# Nanobody replacements against a Nematostella fibronectin type-III domain

The target is a fibronectin type-III domain-containing protein from Nematostella vectensis.

Target sequence: MPTASPREPVSLLPPPKPNASIAVVQNGIVLSWNMNLDSVHEQIDNYELFACQDGTEASTPSIMWKKIGVVKALPLPMACTLTQFSSGSCYKFAVRAVDTRAREGPFSDPCVITLKK

Starting nanobody, numbered sequentially along the chain: QVQLVESGGGLAKPGGSLRLSCVATGTIFGIYTMGWYRQAPGKDRELVAEIGFLGKTNYADSVKGRFTISRDDAKNAVYLQMSDLKSEDTAVYYCNIRTTVASGGRIRDYDYWGQGTRVTVSS

The two are predicted to dock like this:
């Protein structure tokens, strides 16, 4: 049974939650993400990436988190290489999608990485 | 199209100060590193300073303690405060923004350079 009124156009769904992961590479960190997109979702316009550094107590993205970039939507899976981190620091990252109707999806589960010296 | 516009160069005396500014026009997608490079006559371009997305800085040894890099993401700008200038600092200074994105297994590199601003330090 459709959940919308039969006389109205069916709106496409806002973005789903991304699955994000993080790995150490030769000169930095690679933040990767994917999503389960199908024909019921509006097209994705971009992804917003957030990060915080060791000493932040938030368990979810908050005002203590910094938006570190906006990545234009390209075919998934996507990844960014991140450099210029302090050795011995702990970083957390999260990703959300924004569709072409400017609707923001939920954040991914935070990825945590600690850079050893 | 992304364009980087540097300003603030000029003539300074030894011991003096200058502040370089670089403003990006257009849309920059990705998580990017901003930096300053310089090229003296007859020499290779060298890194002066760079600043990452969380504010982590890296300086050439020759400028540590004298130069300070900063960024203002709301303005898409990067700055270089130069103090205690020396004749060795004479060069053309270039603004740089770079990032790397992977999509569908393909690597995409974005590397943007300004046209440069001249700094001359003369006694």
């Amino acid at each position: 049974m459709p959940t919308a009124s039969p006389r109205e156009p069916v709106s496409l769904l806002p973005p789903p939650k991304p699955n994000a992961s993080i790995a150490v590479v030769q000169n930095g960190i690679v933040l990767s993400w994917n999503m389960n997109l199908d024909s019921v979702h509006e097209q994705i316009d971009n992804y917003e990436l957030f990060a915080c550094q060791d000493g932040t107590e938030a368990s979810t993205p908050s005002i203590m988190w910094k938006k570190i970039g906006v990545v234009k939507a390209l075919p998934l899976p996507m990844a960014c290489t991140l450099t210029q981190f302090s050795s011995g620091s702990c970083y957390k990252f999260a990703v959300r999608a924004v569709d072409t109707r400017a609707r923001e999806g939920p954040f991914s589960d935070p990825c945590v990485i600690t850079l050893k010296k | 199209q992304v364009q980087l516009v540097e300003s603030g160069g000029g003539l300074a005396k030894p011991g003096g100060s200058l502040r370089l500014s670089c403003v990006a026009t257009g849309t920059i997608f990705g998580i990017y590193t901003m930096g300053w490079y310089r090229q003296a006559p007859g020499k290779d371009r060298e890194l002066v300073a760079e600043i990452g997305f969380l504010g982590k800085t890296n300086y050439a040894d020759s400028v540590k303690g004298r130069f300070t890099i900063s960024r203002d993401d709301a303005k898409n700008a990067v700055y270089l405060q130069m103090s205690d200038l020396k004749s060795e600092d004479t060069a053309v200074y270039y603004c740089n923004i770079r990032t790397t994105v992977a999509s569908g297994g393909r690597i995409r590199d974005y590397d943007y350079w300004g046209q440069g601003t001249r700094v001359t330090v003369s006694s």

All structures and binding outcomes here are computed predictions, not measurements.

## Nonpolar contacts across the CDRs

The first mutant is Ile31Arg in CDR1, where isoleucine rests against target Leu49, Ile68 and Leu82. Predicted recognition is poorer than in the starting design. No reliable pose emerges, probably because this greasy patch suits neither charge nor extra length.

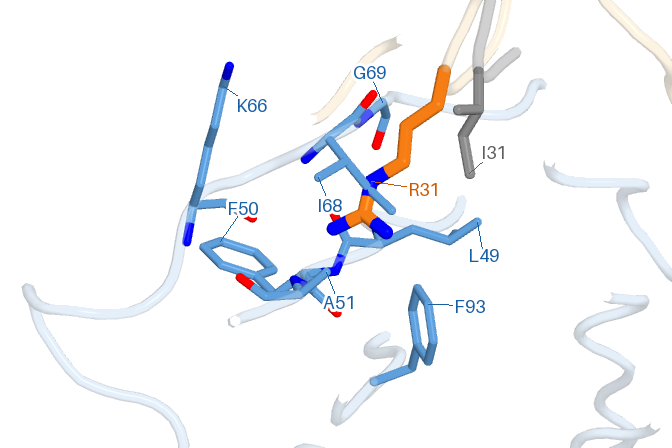
Ile31Arg overlaid on the earlier pose near Leu49, Ile68 and Phe93, with the old side chain gray, the new one orange and target residues blue. Here and below, any dashes link polar atoms that lie close in one sampled model; some don't hold up in repeat predictions, and the text doesn't count them.

In Phe53Tyr+Thr100Tyr, the original CDR2 phenylalanine contacts target Ile68, Leu82, Phe85 and Phe93, while CDR3's Thr100 pairs its backbone with target Thr81. Edited this way, the binder is expected to bind about as strongly. Tyr53 loses only Phe93, and Tyr100 keeps the backbone bond while leaning on Thr81. The essential contacts seem preserved, but the starting design stays.

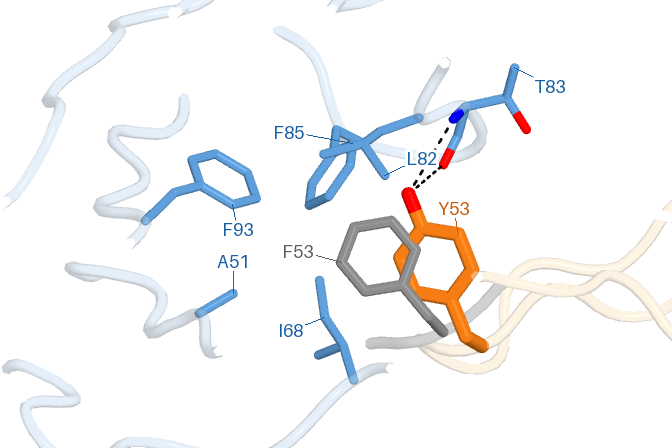
Phe53Tyr beside target Ile68, Leu82, Phe85 and Phe93.

Lys56Asp+Ser103Val changes a CDR2 lysine lying against target Gln84 and a CDR3 serine that touches target Leu74 and hydrogen-bonds to the Pro75 backbone. Predicted binding goes down, and the pose becomes uncertain. Valine cannot supply serine's side-chain bond, but either replacement could be responsible.

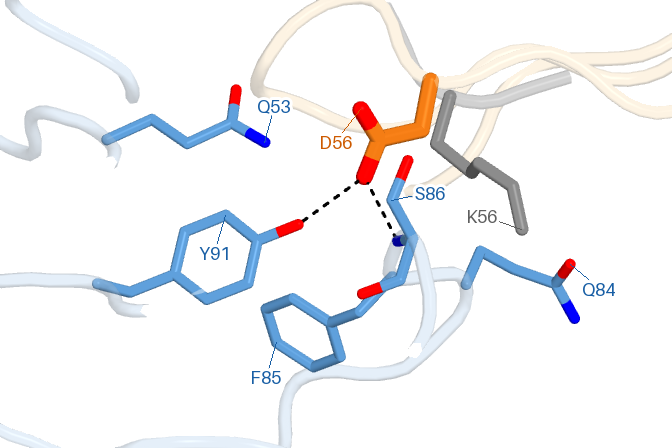
Lys56Asp near target Gln84, Phe85 and Ser86.

Phe29Trp enlarges a CDR1 ring that sits on target Val71 and Lys72. The replacement boosts predicted affinity. Tryptophan also reaches target Asn46 and Val70, likely covering more of the strand surface, and binder Ser103 picks up target Met78. This becomes the working design.

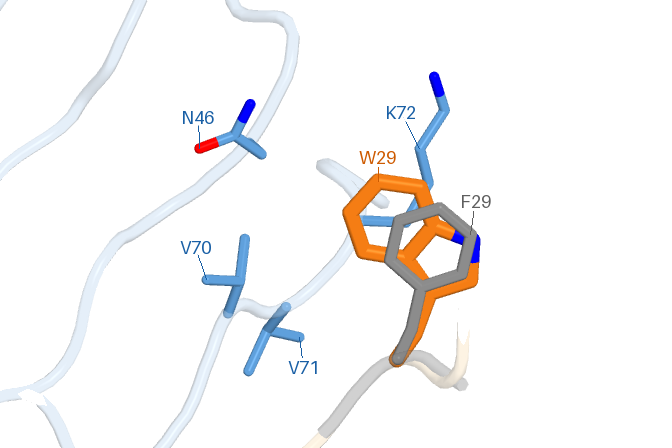
Phe29Trp with target Asn46, Val70, Val71 and Lys72.

## Around target Gln84 and Pro75

Gly52Gln adds a side chain where CDR2 only grazes target Gln84. Modelled recognition is poorer than in the working design. The glutamine does contact and hydrogen-bond to Gln84, so the contacts don't explain the loss. Perhaps the loop needs glycine's flexibility.

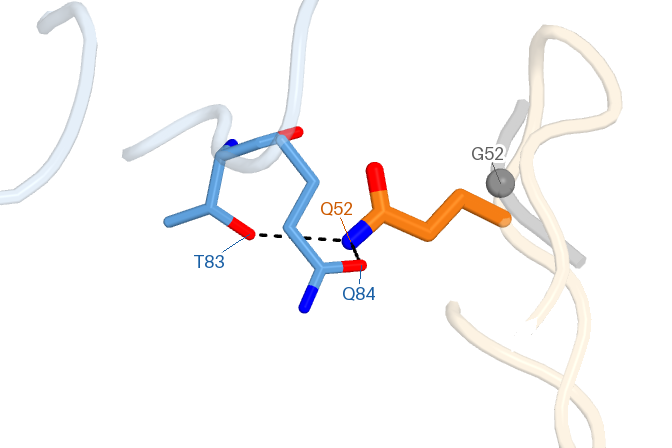
Gly52Gln next to target Thr83 and Gln84.

Gly104Ile alters a CDR3 residue whose backbone bonds to target Pro75 and Pro77. This mutant should bind about as strongly, by prediction. Isoleucine keeps the Pro77 bond and trades the other for packing on Pro75 and Leu76, while binder Ser103 loses Met78. Gains and losses may cancel, and glycine stays.

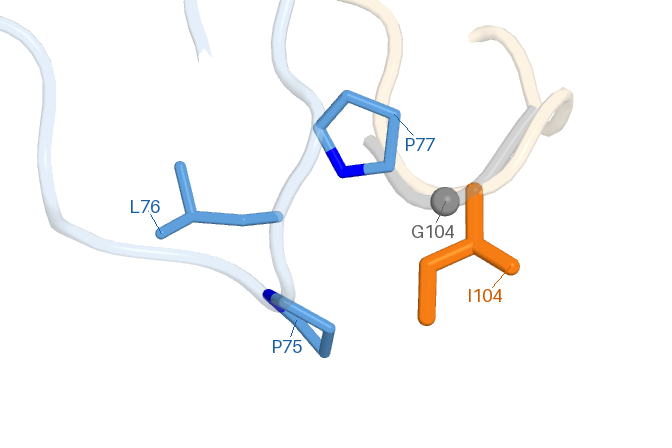
Gly104Ile along target Pro75, Leu76 and Pro77.

Lys56Ser shortens the lysine, which now lies on target Gln84 and Phe85. Computed binding goes up. Serine hydrogen-bonds to Gln84 and still touches Phe85. Binder Thr33 gains a bond to target Thr83, and the Thr57 backbone one to Gln84, although binder Glu50 and Phe53 lose theirs to Gln84 and Lys66, respectively. A small polar residue plausibly lets CDR2 settle better. Ser56 joins Trp29 in the working design.

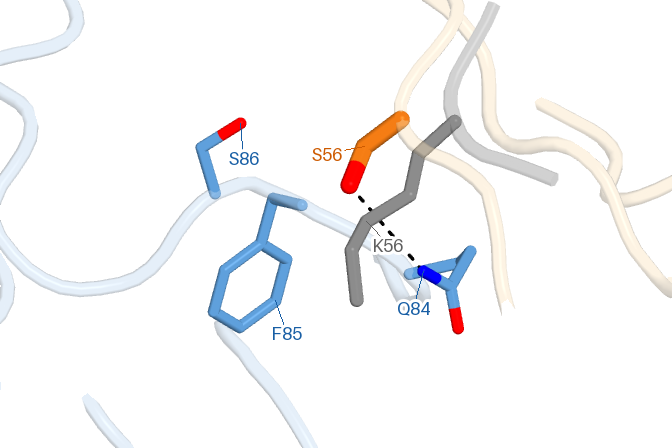
Lys56Ser facing target Gln84, Phe85 and Ser86.

Ile51Leu+Leu54Phe involves two CDR2 residues: Ile51 hardly reaches target Gln84, and Leu54 contacts target Lys66, Ile68 and Tyr91. The pair leaves predicted affinity about the same. Leu51 remains peripheral, while Phe54 gives up Ile68 and spreads onto Ala51, Cys52, Gln53 and Phe85. Binder Ile31 loses Leu49 and Phe53 loses Leu82, which may offset the added coverage. Neither replacement is kept.

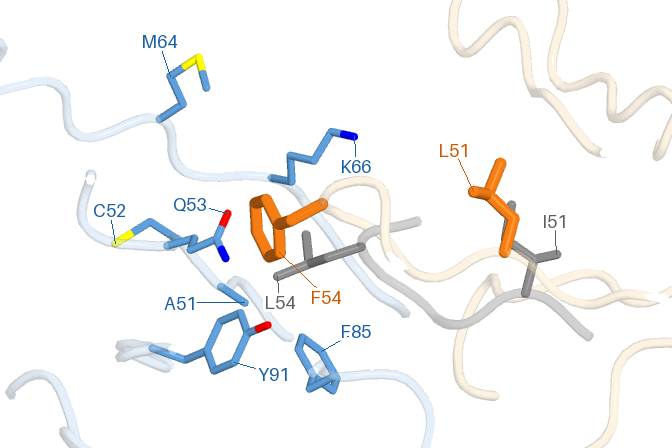
Ile51Leu+Leu54Phe, with target Ala51, Gln53, Lys66, Phe85 and Tyr91.

Ser56Gln lengthens the serine that bonds to target Gln84 and touches Phe85. Predicted recognition is poorer than in the working design. Glutamine bonds to the Gln84 backbone but leaves Phe85, and the bonds from binder Thr33 and Thr57 disappear as Glu50's returns. Polarity alone is apparently not enough here.

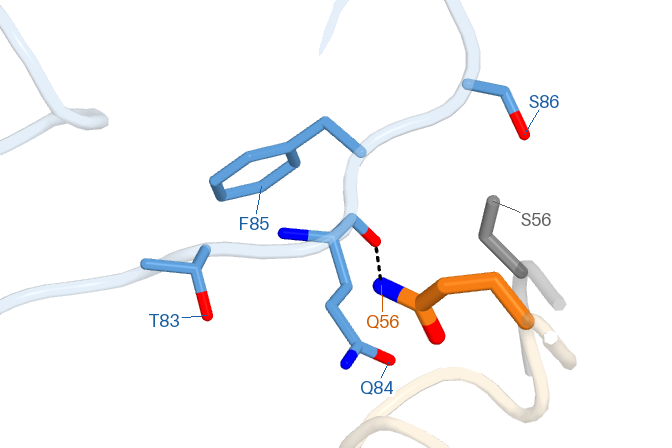
Ser56Gln near target Thr83, Gln84 and Phe85.

## The CDR3 contacts and the hydrophobic patch

Ser103Asn replaces the serine that nestles against target Leu74 and Met78 and bonds to the Pro75 backbone. With this replacement, the binder is expected to bind less strongly. Asparagine retains those contacts, but neighboring Gly104 loses its backbone bond to Pro75, suggesting that the extra bulk displaces the loop.

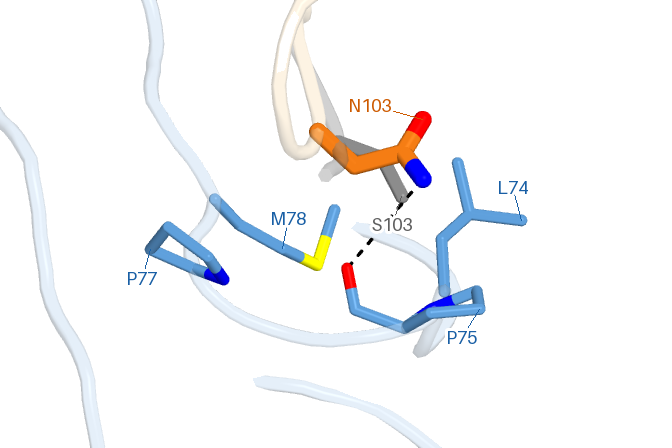
Ser103Asn among target Leu74, Pro75 and Met78.

Ile31Phe puts a ring where isoleucine meets target Leu49, Ile68, Cys80 and Leu82. Predicted binding drops sharply. Phenylalanine keeps these partners and adds Val71, yet binder Ser56 loses its Gln84 bond, and Thr100 and Ser103 lose packing. An oversized residue here probably unseats the other loops.

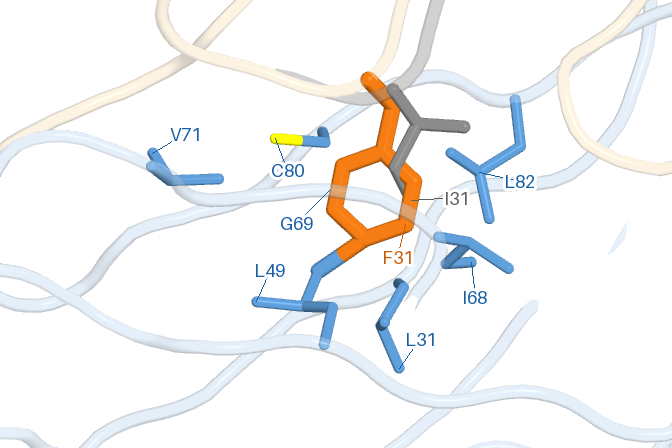
Ile31Phe against target Leu49, Ile68, Val71, Cys80 and Leu82.

Thr33Ser trims a methyl group from the CDR1 residue that hydrogen-bonds to target Thr83. The replacement spares predicted affinity. Serine touches Gln84 instead, and binder Thr57 loses its backbone bond there, so neither bond looks essential. Threonine stays.

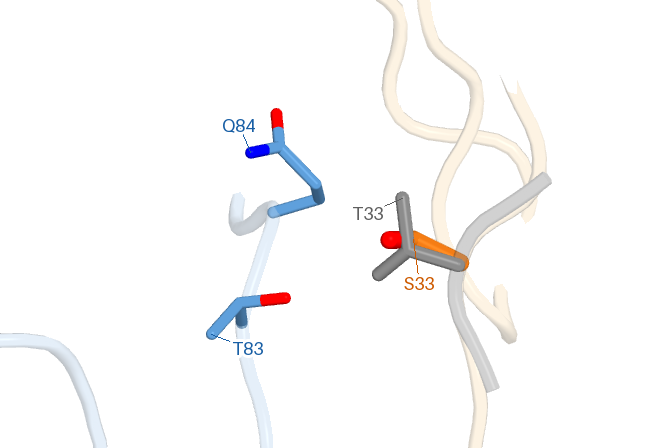
Thr33Ser beside target Thr83 and Gln84.

Thr100Asn changes the residue that rests on target Thr81 and pairs with its backbone. Modelled recognition roughly equals that of the working design, which is retained. Asparagine still touches Thr81 and bonds to its backbone. Together with the earlier tyrosine, this suggests a tolerant position.

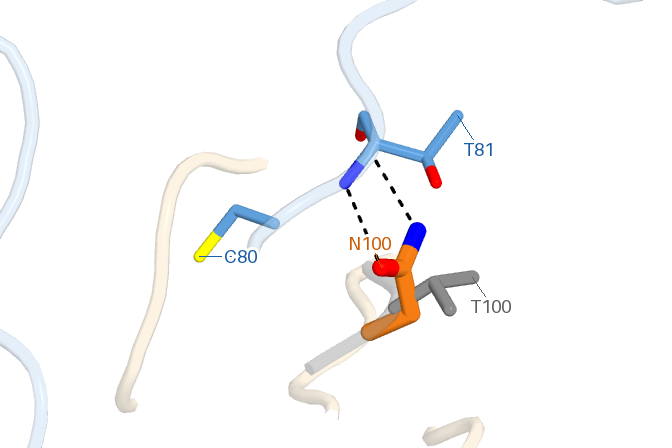
Thr100Asn by target Cys80 and Thr81.

Ser56Ile removes the hydroxyl that bonds to target Gln84, next to Phe85. This mutant is predicted to bind less strongly. Isoleucine contacts Gln84, Phe85 and Ser86 without hydrogen bonding, while binder Thr57 loses its Gln84 bond and Leu54 leaves Lys66. As with lysine and glutamine, a larger side chain seems to fit less well.

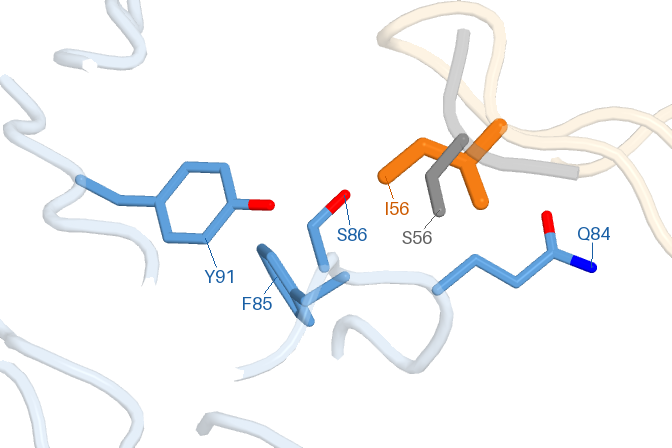
Ser56Ile with target Gln84, Phe85 and Ser86.

Phe53Leu removes the ring that spans target Ile68, Leu82, Phe85 and Phe93. Computed binding falls steeply. Leucine reaches only Ile68, and binder Leu54 and Ser56 lose contacts too. Since tyrosine was tolerated in its double mutant, this patch likely needs an aromatic ring's breadth.

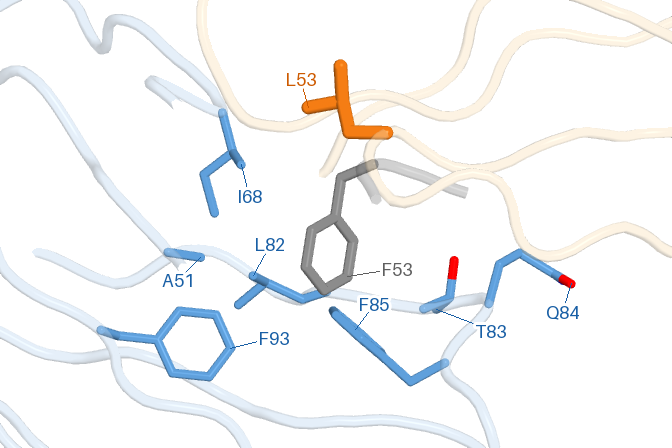
Phe53Leu near target Ile68, Leu82, Phe85 and Phe93.

## The target's strands and flanking loops

Ile31Val+Glu50Leu shrinks the residue on target Leu49, Ile68, Cys80 and Leu82, and removes a CDR2 charge lying against target Gln84. The pair boosts predicted affinity. Val31 keeps all but Cys80, Leu50 still touches Gln84, and the Phe53 backbone regains its bond to target Lys66, though binder Ser56 and Thr57 lose their Gln84 bonds. An easier fit at 31 or avoiding a partly buried charge at 50 could explain it, but neither replacement is tested alone. Both enter the working design.

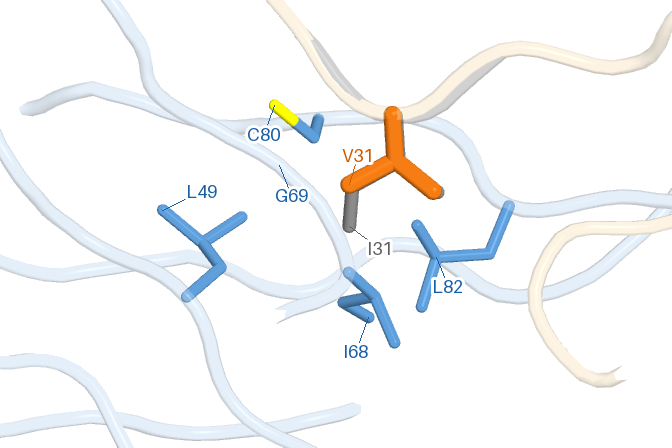
Ile31Val facing target Leu49, Ile68, Cys80 and Leu82.

Trp29Glu+Phe53Gln makes two aromatic positions polar. Trp29 covers target Val70, Val71 and Lys72, while Phe53 spans Ile68, Leu82, Phe85 and Phe93 and bonds through its backbone to Lys66. Predicted recognition is far poorer than in the working design. Neither new residue holds a stable contact, consistent with losing hydrophobic anchors, although their shares cannot be separated.

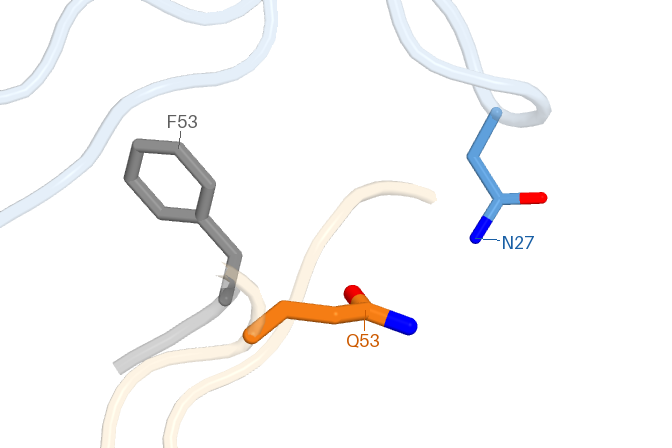
Phe53Gln with the old binder overlaid on the new pose, near target Asn27.

Ser103Lys puts a long, charged residue in place of the serine that touches target Leu74 and Met78 and bonds to the Pro75 backbone. The binder is expected to bind much less strongly. Lysine retains only Leu74, and binder Thr100 loses its backbone pairing with Thr81. This tight turn apparently accommodates lysine even less well than asparagine.

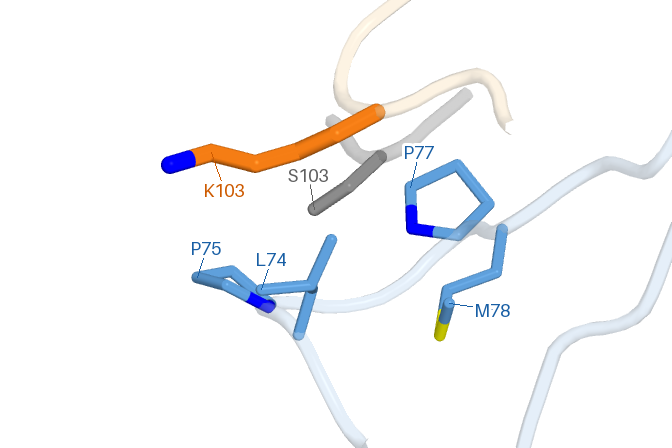
Ser103Lys near target Leu74, Pro75, Pro77 and Met78.

## What this target wants

The best design carries Phe29Trp+Ile31Val+Glu50Leu+Lys56Ser. It is predicted to bind far better than the start, with a confidently modelled interface.

Final sequence: QVQLVESGGGLAKPGGSLRLSCVATGTIWGVYTMGWYRQAPGKDRELVALIGFLGSTNYADSVKGRFTISRDDAKNAVYLQMSDLKSEDTAVYYCNIRTTVASGGRIRDYDYWGQGTRVTVSS

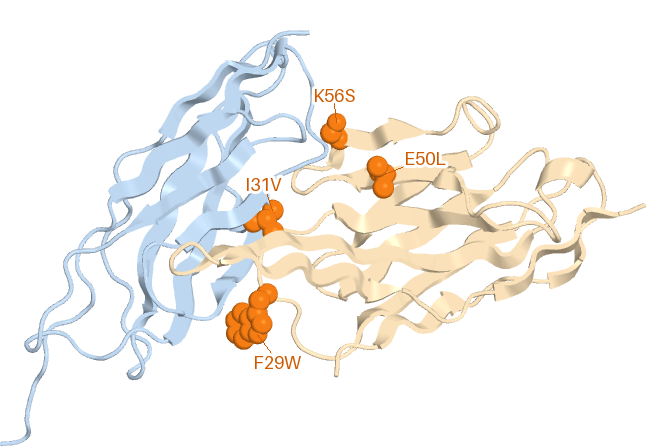
The final complex, with the target pale blue, the binder pale orange and the changed side chains as orange spheres.

The predictions favor a hydrophobic center with matched sizes: an aromatic ring at binder position 53 over target Ile68, Leu82, Phe85 and Phe93, a compact aliphatic residue at 31 against Leu49, Ile68 and Leu82, and tryptophan at 29 along Val70 to Lys72. Leucine at 50 is favored alongside Val31.

At the edges, they favor small residues: glycine at 52, serine at 56, which ends up bonding to target Ser86, and serine at 103 against the Pro75 backbone. Backbone bonds from binder Gly30, Thr100, Ala102 and Gly104 complete the modelled interface, along with a salt bridge from framework Asp73 to target Lys66. Positions 33, 51, 54, 100 and 104 tolerate the replacements tried.

The predictions argue against charge or bulk at 31 and 103, larger side chains at 52 and 56, and losing the ring at 53. Added local contacts are a poor guide when they come at the expense of contacts elsewhere.